# Single substitutions in a minibinder against a halobacterial dehydrogenase

A tryptophan on a β-strand is the most distinctive residue of this site on a dehydrogenase from Halobacteria. The surrounding strands and loops mix nonpolar side chains with polar and charged ones, and a helical minibinder of 92 residues is modelled against them. All structures and binding outcomes described here are computed predictions, not measurements.

Target sequence: MTVESLAEREGWRAEDFAARVHYQGEGDRYSVEYYAPSDCILYWKVKGDGETAVPVGRETVPDPLRERVRIDLEAAGIDPAVEGRSL

Starting binder sequence: SIDEFLESLDVEELAKFFRFLIYYAAKLMSSVNSSSYSLSRLREFQNLIIEGVRIYERLSRGEGDREVVLEEYRKAIRKLVKFVEELEEEAQ

In silico complex, binder last:
């Protein structure tokens, strides 16, 4: 449902219960992953060598990807404020 | 013990704890100086997330014996706890 709706947005691909989108920055690649039904959003920076990655906060992801992610999540019925929540 | 803690939680509480562990792990991975994680380590993390998400979906749909599937969920969460414990040791 939400993963499928998100995957209808340009650039997103669904795999199992996750949806992912990738963006190439100036040397680094960024990706955003959404996992349902846990309602989790993860942001990754893949280093320029392509062999290593690190999780980053949403604010580290450059525009236009960051804004696009917000728009896509809202269009799919996902609250953009879910990121970073803890128990 | 972690086992006693997990047994005390209902499905929704387990899901919240699972979500907490995901974000806590990500925070640990992001907070280590000069750290970068191999794609193999990233893949391990992603697989742990997917395992728990698949089981939660089965619980949500009422698929299978509820008590058996619930125990599978606790086991998946324990694997993620171990992954987090390993990250905590690396962050020392």
């Amino acid at each position: 449902m939400t993963v499928e709706s998100l995957a209808e947005r340009e650039g997103w691909r669904a795999e199992d219960f996750a949806a992912r989108v990738h963006y190439q920055g100036e040397g680094d690649r960024y990706s955003v992953e959404y996992y349902a039904p846990s309602d989790c959003i993860l942001y990754w920076k893949v280093k320029g060598d392509g062999e290593t990655a690190v999780p980053v906060g949403r604010e580290t992801v450059p525009d236009p990807l960051r804004e696009r992610v917000r728009i896509d999540l809202e269009a799919a019925g996902i609250d953009p404020a879910v990121e970073g929540r803890s128990l | 013990s972690i086992d006693e803690f997990l047994e005390s939680l209902d499905v929704e509480e387990l899901a919240k704890f699972f979500r907490f562990l995901i974000y806590y792990a990500a925070k640990l991975m992001s907070s280590v100086n000069s750290s970068s994680y191999s794609l193999s380590r990233l893949r391990e993390f992603q697989n742990l997330i997917i395992e728990g998400v698949r089981i939660y979906e089965r619980l949500s749909r009422g698929e299978g014996d509820r008590e058996v599937v619930l125990e599978e969920y606790r086991k998946a969460i324990r694997k993620l706890v171990k992954f987090v414990e390993e990250l905590e040791e690396e962050a020392q």

The binder meets the target through helix 2, helix 3 and the loop between them. Each variant carries one substitution and is compared with the template, meaning the best design up to that point.

## I50L

Replacing I50 in binder helix 3 with leucine gives a variant that comes out ahead in the prediction, and it becomes the template. Both side chains rest against target Y35, so the contacts do not explain the gain. Leucine's greater preference for helices may contribute.

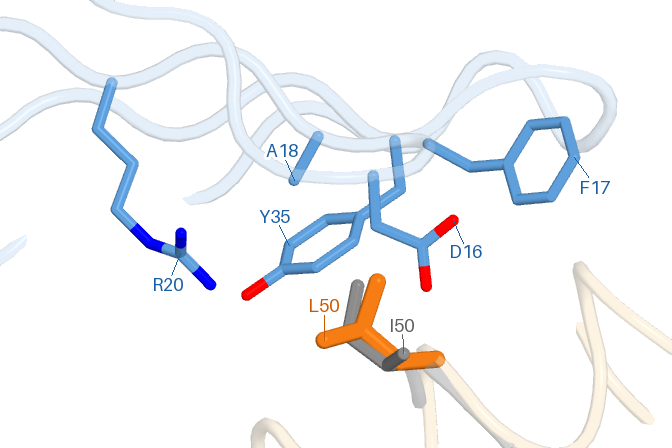
I50L near target D16, F17 and Y35, with the old side chain in gray, the new one in orange and target residues in blue. Dashes in these pictures mark polar contacts in a single prediction; some don't hold up in repeat predictions, and the text doesn't count them.

## S38R

S38R, in the binder's loop, leaves predicted binding about the same, and the template stands. Arginine, like serine, only grazes target E51 and T52. Elsewhere, binder Y23 reaches target G84 and binder A26 reaches target L87, without evident benefit.

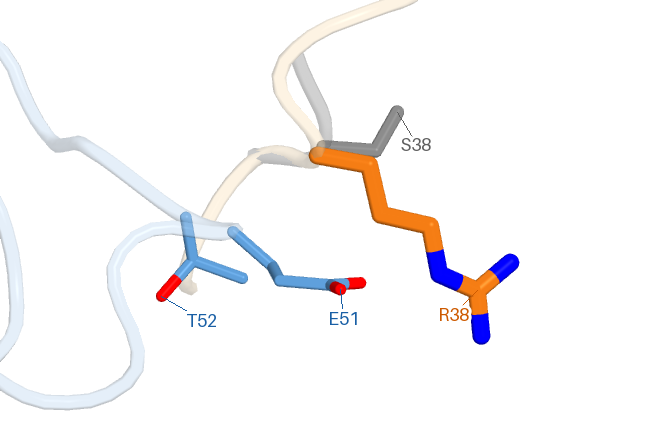
Binder substitution S38R beside target E51 and T52.

## S34Y

The loop variant S34Y is about as likely to bind as the template, by the model, and is not kept. A glancing contact with target K47 gives way to equally marginal ones with target A53 and V54, while binder S36 loses its hydrogen bond to target K47.

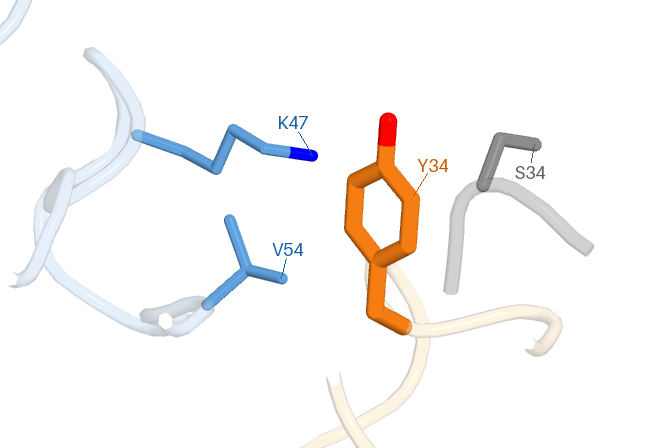
S34Y with target K47 and V54, the old binder superimposed on the new pose.

## V53Y

With V53Y in helix 3, the design comes out level in the prediction, so valine stays. Valine touches target F17, A36 and P37, whereas tyrosine meets target Y35, P37 and S38 and hydrogen-bonds to that serine. Gains elsewhere, including a salt bridge from binder R43 to target E15, may be offset by hydrogen bonds lost at binder R19 and S36.

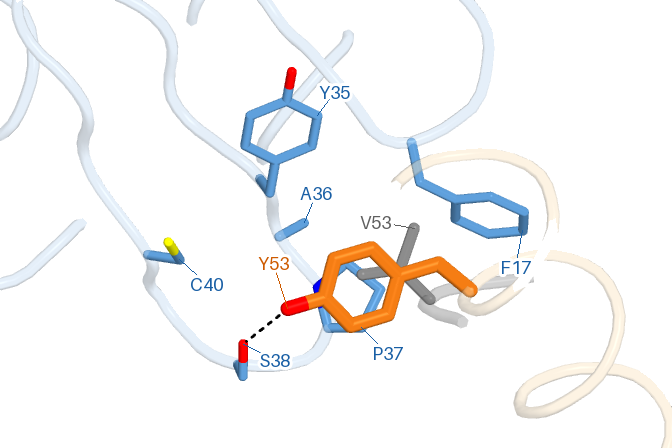
V53Y among target F17, Y35, P37 and S38.

## Q46I

The helix 3 variant Q46I is expected to be a far weaker binder and is set aside. Glutamine hydrogen-bonds to target E33, which isoleucine cannot do. The variant yields no reliable complex to inspect, but leaving a carboxylate without its polar partner is a plausible cost.

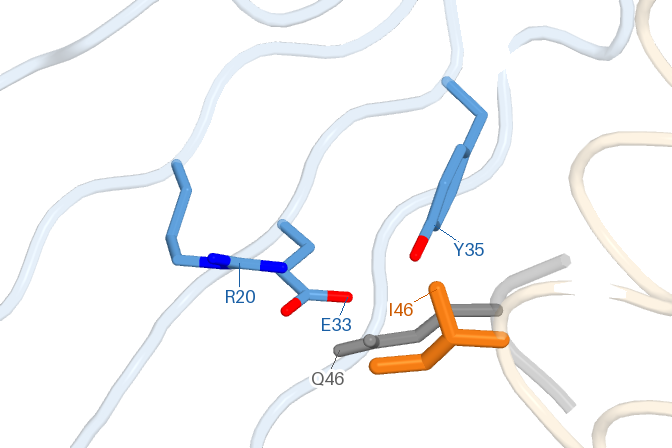
Q46I with target R20, E33 and Y35.

## E57F

E57F, further along helix 3, makes little difference to predicted binding and is not adopted. Glutamate already lies against target F17. Phenylalanine keeps that contact and adds target P37, while binder I22 parts from target C40, so the ring appears to offer no net advantage.

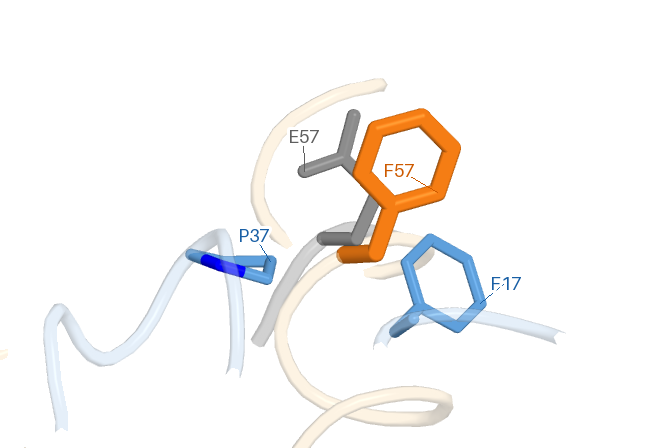
E57F beside target F17 and P37.

## L42I

Changing binder L42 to isoleucine makes the design more likely to bind, by the model, and L42I joins I50L in the template. This helix 3 residue still meets target W44 and now also reaches target A53. A better fit between them may outweigh what is lost: hydrogen bonds from binder R19 and S36 to target D39 and K47, respectively, and the contact of binder I22 with target C40.

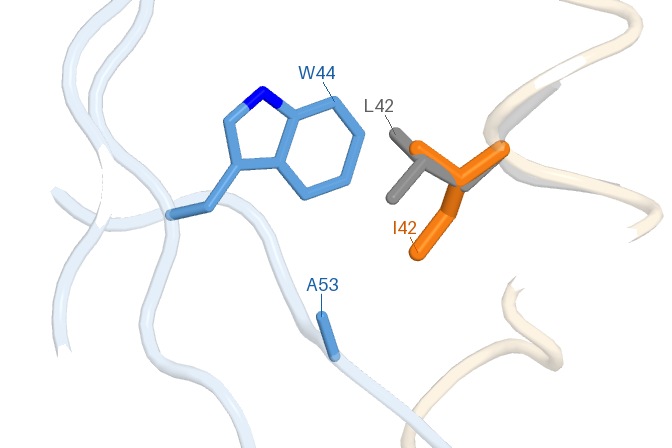
Binder substitution L42I with target W44 and A53.

## Y23Q

Y23Q, in helix 2, comes out behind in the prediction, and tyrosine is retained. The tyrosine lies across target C40, L42 and R85 and hydrogen-bonds to the backbone of target I41. Glutamine offers only a hydrogen bond to the backbone of target R85, which probably cannot make up for the ring's broad coverage.

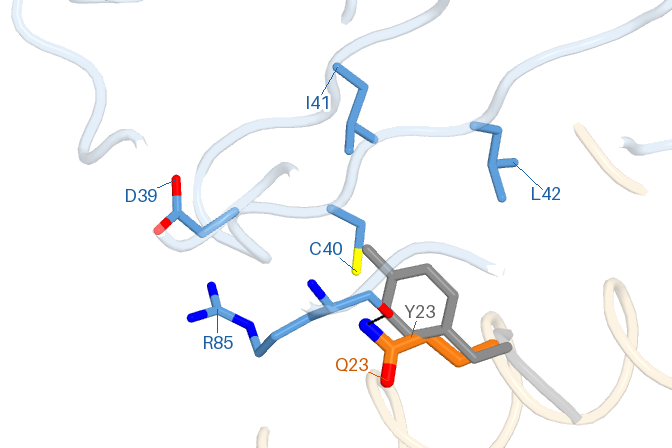
Y23Q among target C40, I41, L42 and R85.

## I49L

A weaker binder is expected from I49L in helix 3, so the template is unchanged. Leucine keeps the contact with target Y35 and adds target C40. However, binder R19 loses its hydrogen bond to the target S38 backbone, and binder I22 and S36 separate from target L42 and A53, respectively. The altered branching may disturb the fit nearby.

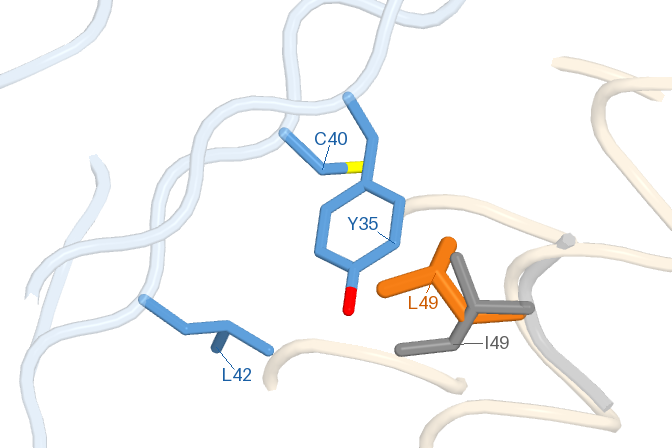
I49L with target Y35, C40 and L42.

## R19S

Shortening R19 in helix 2 to serine leaves the design level in the prediction, and the substitution is not carried forward. Arginine hydrogen-bonds to the target S38 backbone and leans on target C40, both of which serine scarcely reaches. Arginine also sits near the positive charge of target R85, so relief of that repulsion may balance the losses.

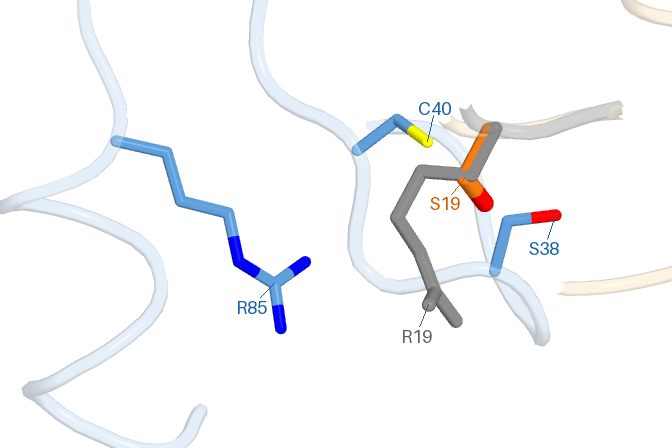
R19S near target S38, C40 and R85.

## Y23E

By the model, Y23E is far less likely to bind, and it is discarded. The tyrosine's packing and its hydrogen bond to target I41 disappear, leaving a faint contact with target R85. The drop exceeds that for glutamine, perhaps because a charge is more costly beside the nonpolar target C40 and L42.

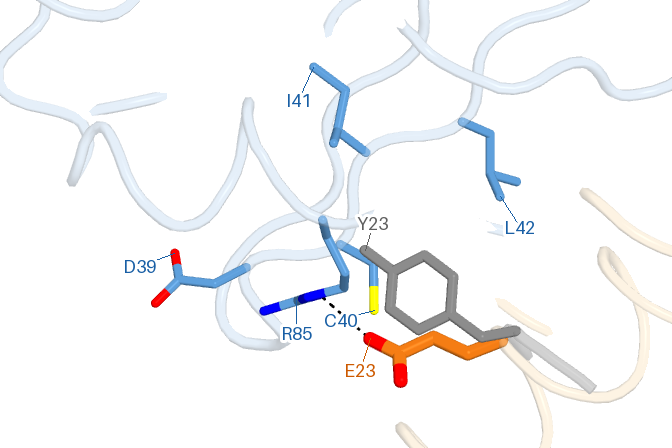
Y23E among target C40, I41, L42 and R85.

## V53D

V53D comes out far ahead in the prediction and enters the template alongside I50L and L42I. Aspartate gives up valine's contact with target F17, stays against target P37, and hydrogen-bonds to both the side chain and the backbone of target S38.

Tyrosine also bonds to that serine without benefit, which suggests that the gain depends on a short carboxylate engaging the loop backbone too. New contacts from binder F18, I22 and K27 to target S38, C40 and L87, respectively, may help, although binder S36 leaves target A53 and binder Y56 leaves target P37.

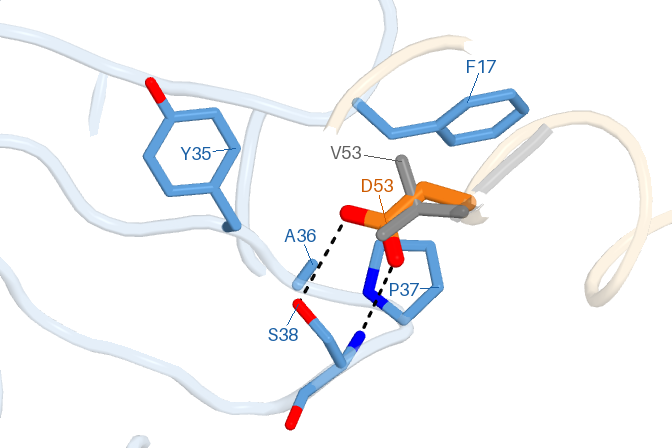
V53D with target F17, P37 and S38.

## N33Y

The loop variant N33Y is expected to bind about as well as the template and is not kept. Neither asparagine nor tyrosine makes lasting contact with the target, which fits the lack of effect.

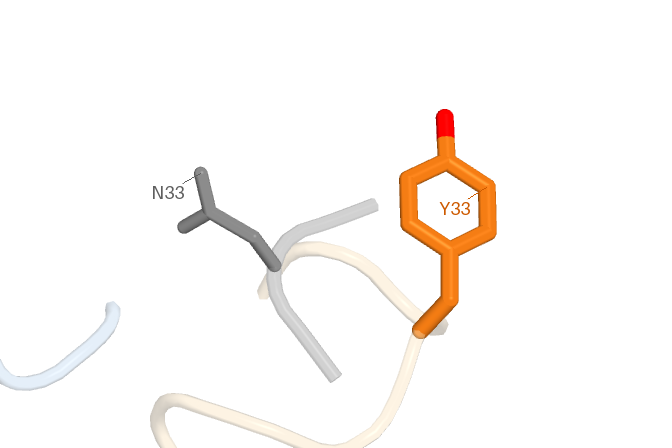
N33Y with the old binder superimposed on the new pose and no target residue close enough to draw.

## A26D

Placing aspartate at A26 in helix 2 makes binding less likely, by the model, so alanine stays. Alanine touches target P55, whereas aspartate meets target L42, a nonpolar neighbour that probably suits its charge poorly. Binder R19 gains hydrogen bonds to the target backbone, but binder Y23 trades target R85 for E83, and binder S36 loses its bond to target T52.

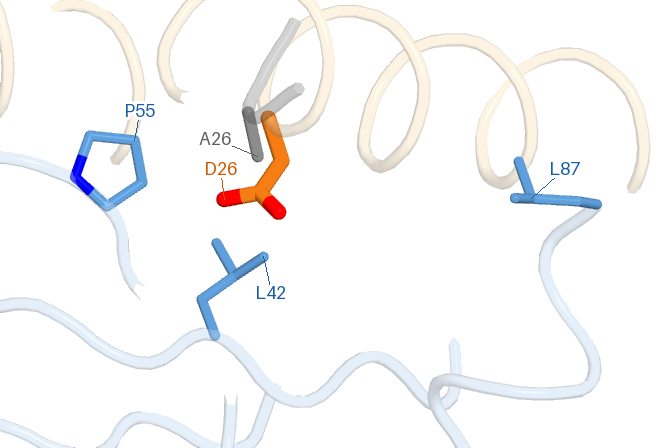
A26D among target L42, P55 and L87.

## R54K

R54K in helix 3 comes out even in the prediction, and the template keeps arginine. Both residues lie against target D16 and F17 and form a salt bridge with the aspartate, so either long, positive side chain seems to serve.

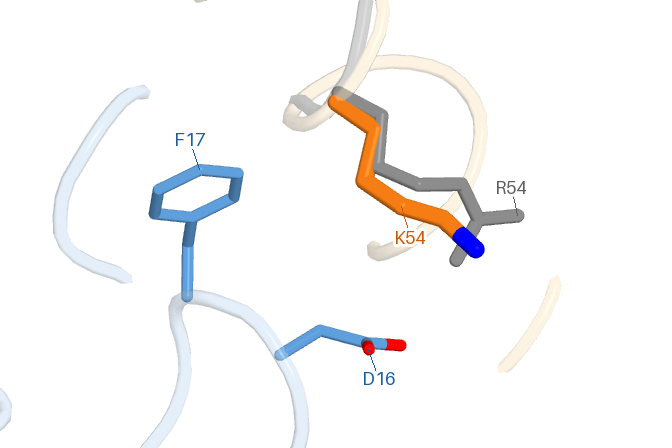
R54K beside target D16 and F17.

## S36G

Predicted binding is essentially unchanged by S36G in the loop, which is not adopted. Serine touches target K47 and hydrogen-bonds to target T52, while glycine only skims target T52, A53 and V54. New hydrogen bonds from binder S30 to the target P55 backbone and from the binder S34 backbone to target K47 may compensate.

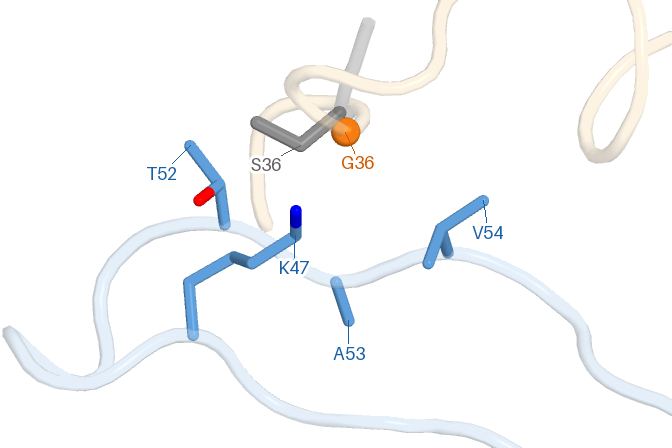
S36G with target K47, T52, A53 and V54.

## A26M

A26M is expected to be neither a stronger nor a weaker binder, and the template stands. Methionine extends beyond target P55 to target L42 and W44, but binder F45 loses its own contact with target L42. Since this larger residue is tolerated, the penalty for aspartate more likely reflects charge than size.

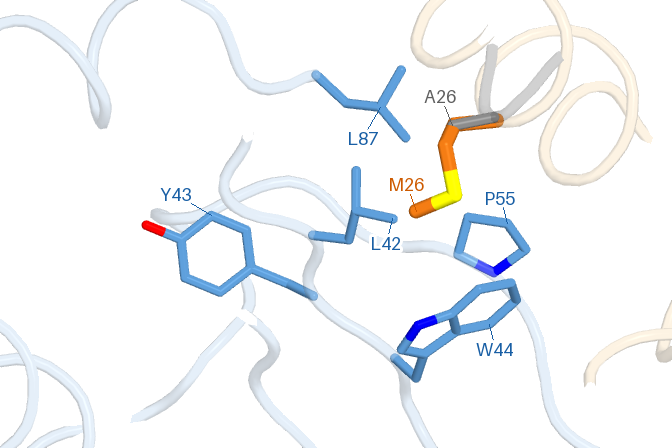
A26M among target L42, W44 and P55.

## E57G

The E57G variant falls behind in the prediction and is set aside. Glutamate in this template rests on target F17 and P37, and glycine holds neither. Binder L50 and R54 also lose packing with target E15 and D16, respectively. Given that phenylalanine is tolerated, the position seems to need a side chain for packing or helix stability, rather than a negative charge.

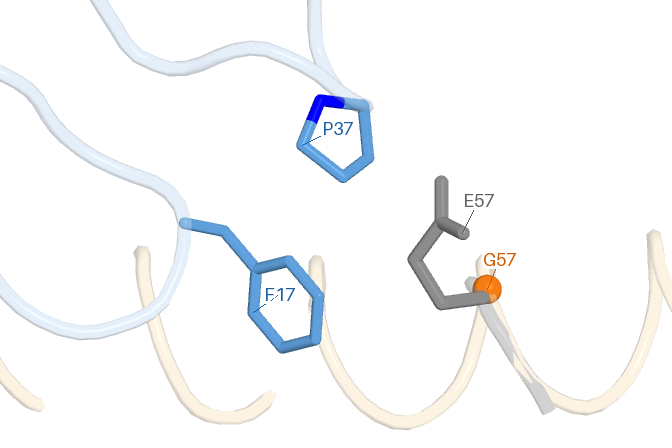
E57G beside target F17 and P37.

## S38V

With valine replacing binder S38, a weaker binder is expected, so serine remains. The residue's marginal contacts move from target E51 and T52 to target A53 and P55. Binder S36 lets go of target K47 and T52, and binder S30 of target P55. Because arginine is tolerated here, the cause may be valine's β-branching reshaping the loop.

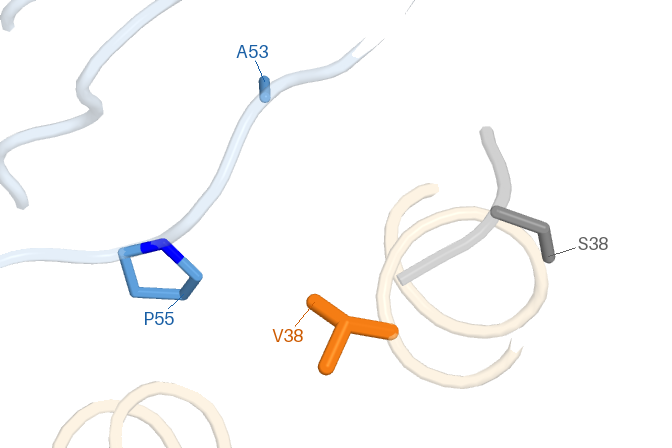
Binder substitution S38V with target A53 and P55, the old binder superimposed on the new pose.

## L42I, I50L and V53D together

The best design of the series carries L42I, I50L and V53D, all in helix 3. It comes out far ahead of the starting design in the prediction, and its interface is modelled with confidence.

Final binder sequence: SIDEFLESLDVEELAKFFRFLIYYAAKLMSSVNSSSYSLSRIREFQNLILEGDRIYERLSRGEGDREVVLEEYRKAIRKLVKFVEELEEEAQ

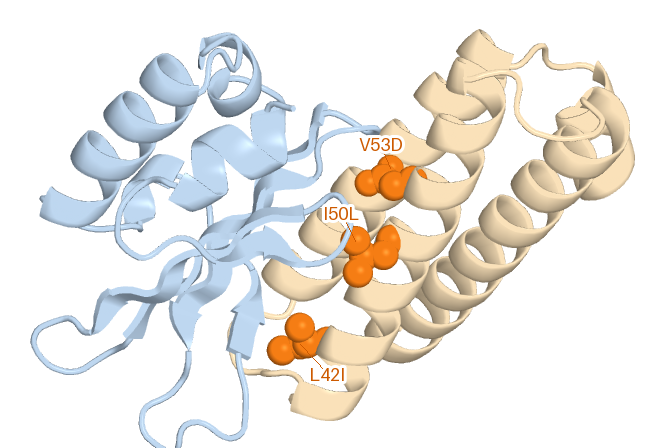
The whole final complex, with the target in pale blue, the binder in pale orange and the side chains changed by L42I, I50L and V53D as orange spheres.

## What the target asks of a binder

The predictions favor closely fitted nonpolar side chains over the target's strands. Binder I42 and F45 meet target W44, binder I49 and L50 meet target Y35, and binder Y23 covers target C40 and L42 while bonding to the backbone between them. Shape matters here, with isoleucine preferred to leucine at binder positions 42 and 49 and the reverse at 50.

They also favor specific polar partners: aspartate at binder position 53 for target S38, and glutamine at binder position 46 for target E33. Arginine and lysine serve equally at binder position 54, opposite target D16, as do glutamate and phenylalanine at binder position 57, against target F17.

Binder positions 19, 33, 34 and 36 tolerate the substitutions tried, without predicted gain. The changes to avoid in the binder, by the model, are above all isoleucine at 46 and glutamate at 23, followed by glutamine at 23, aspartate at 26, valine at 38, leucine at 49 and glycine at 57.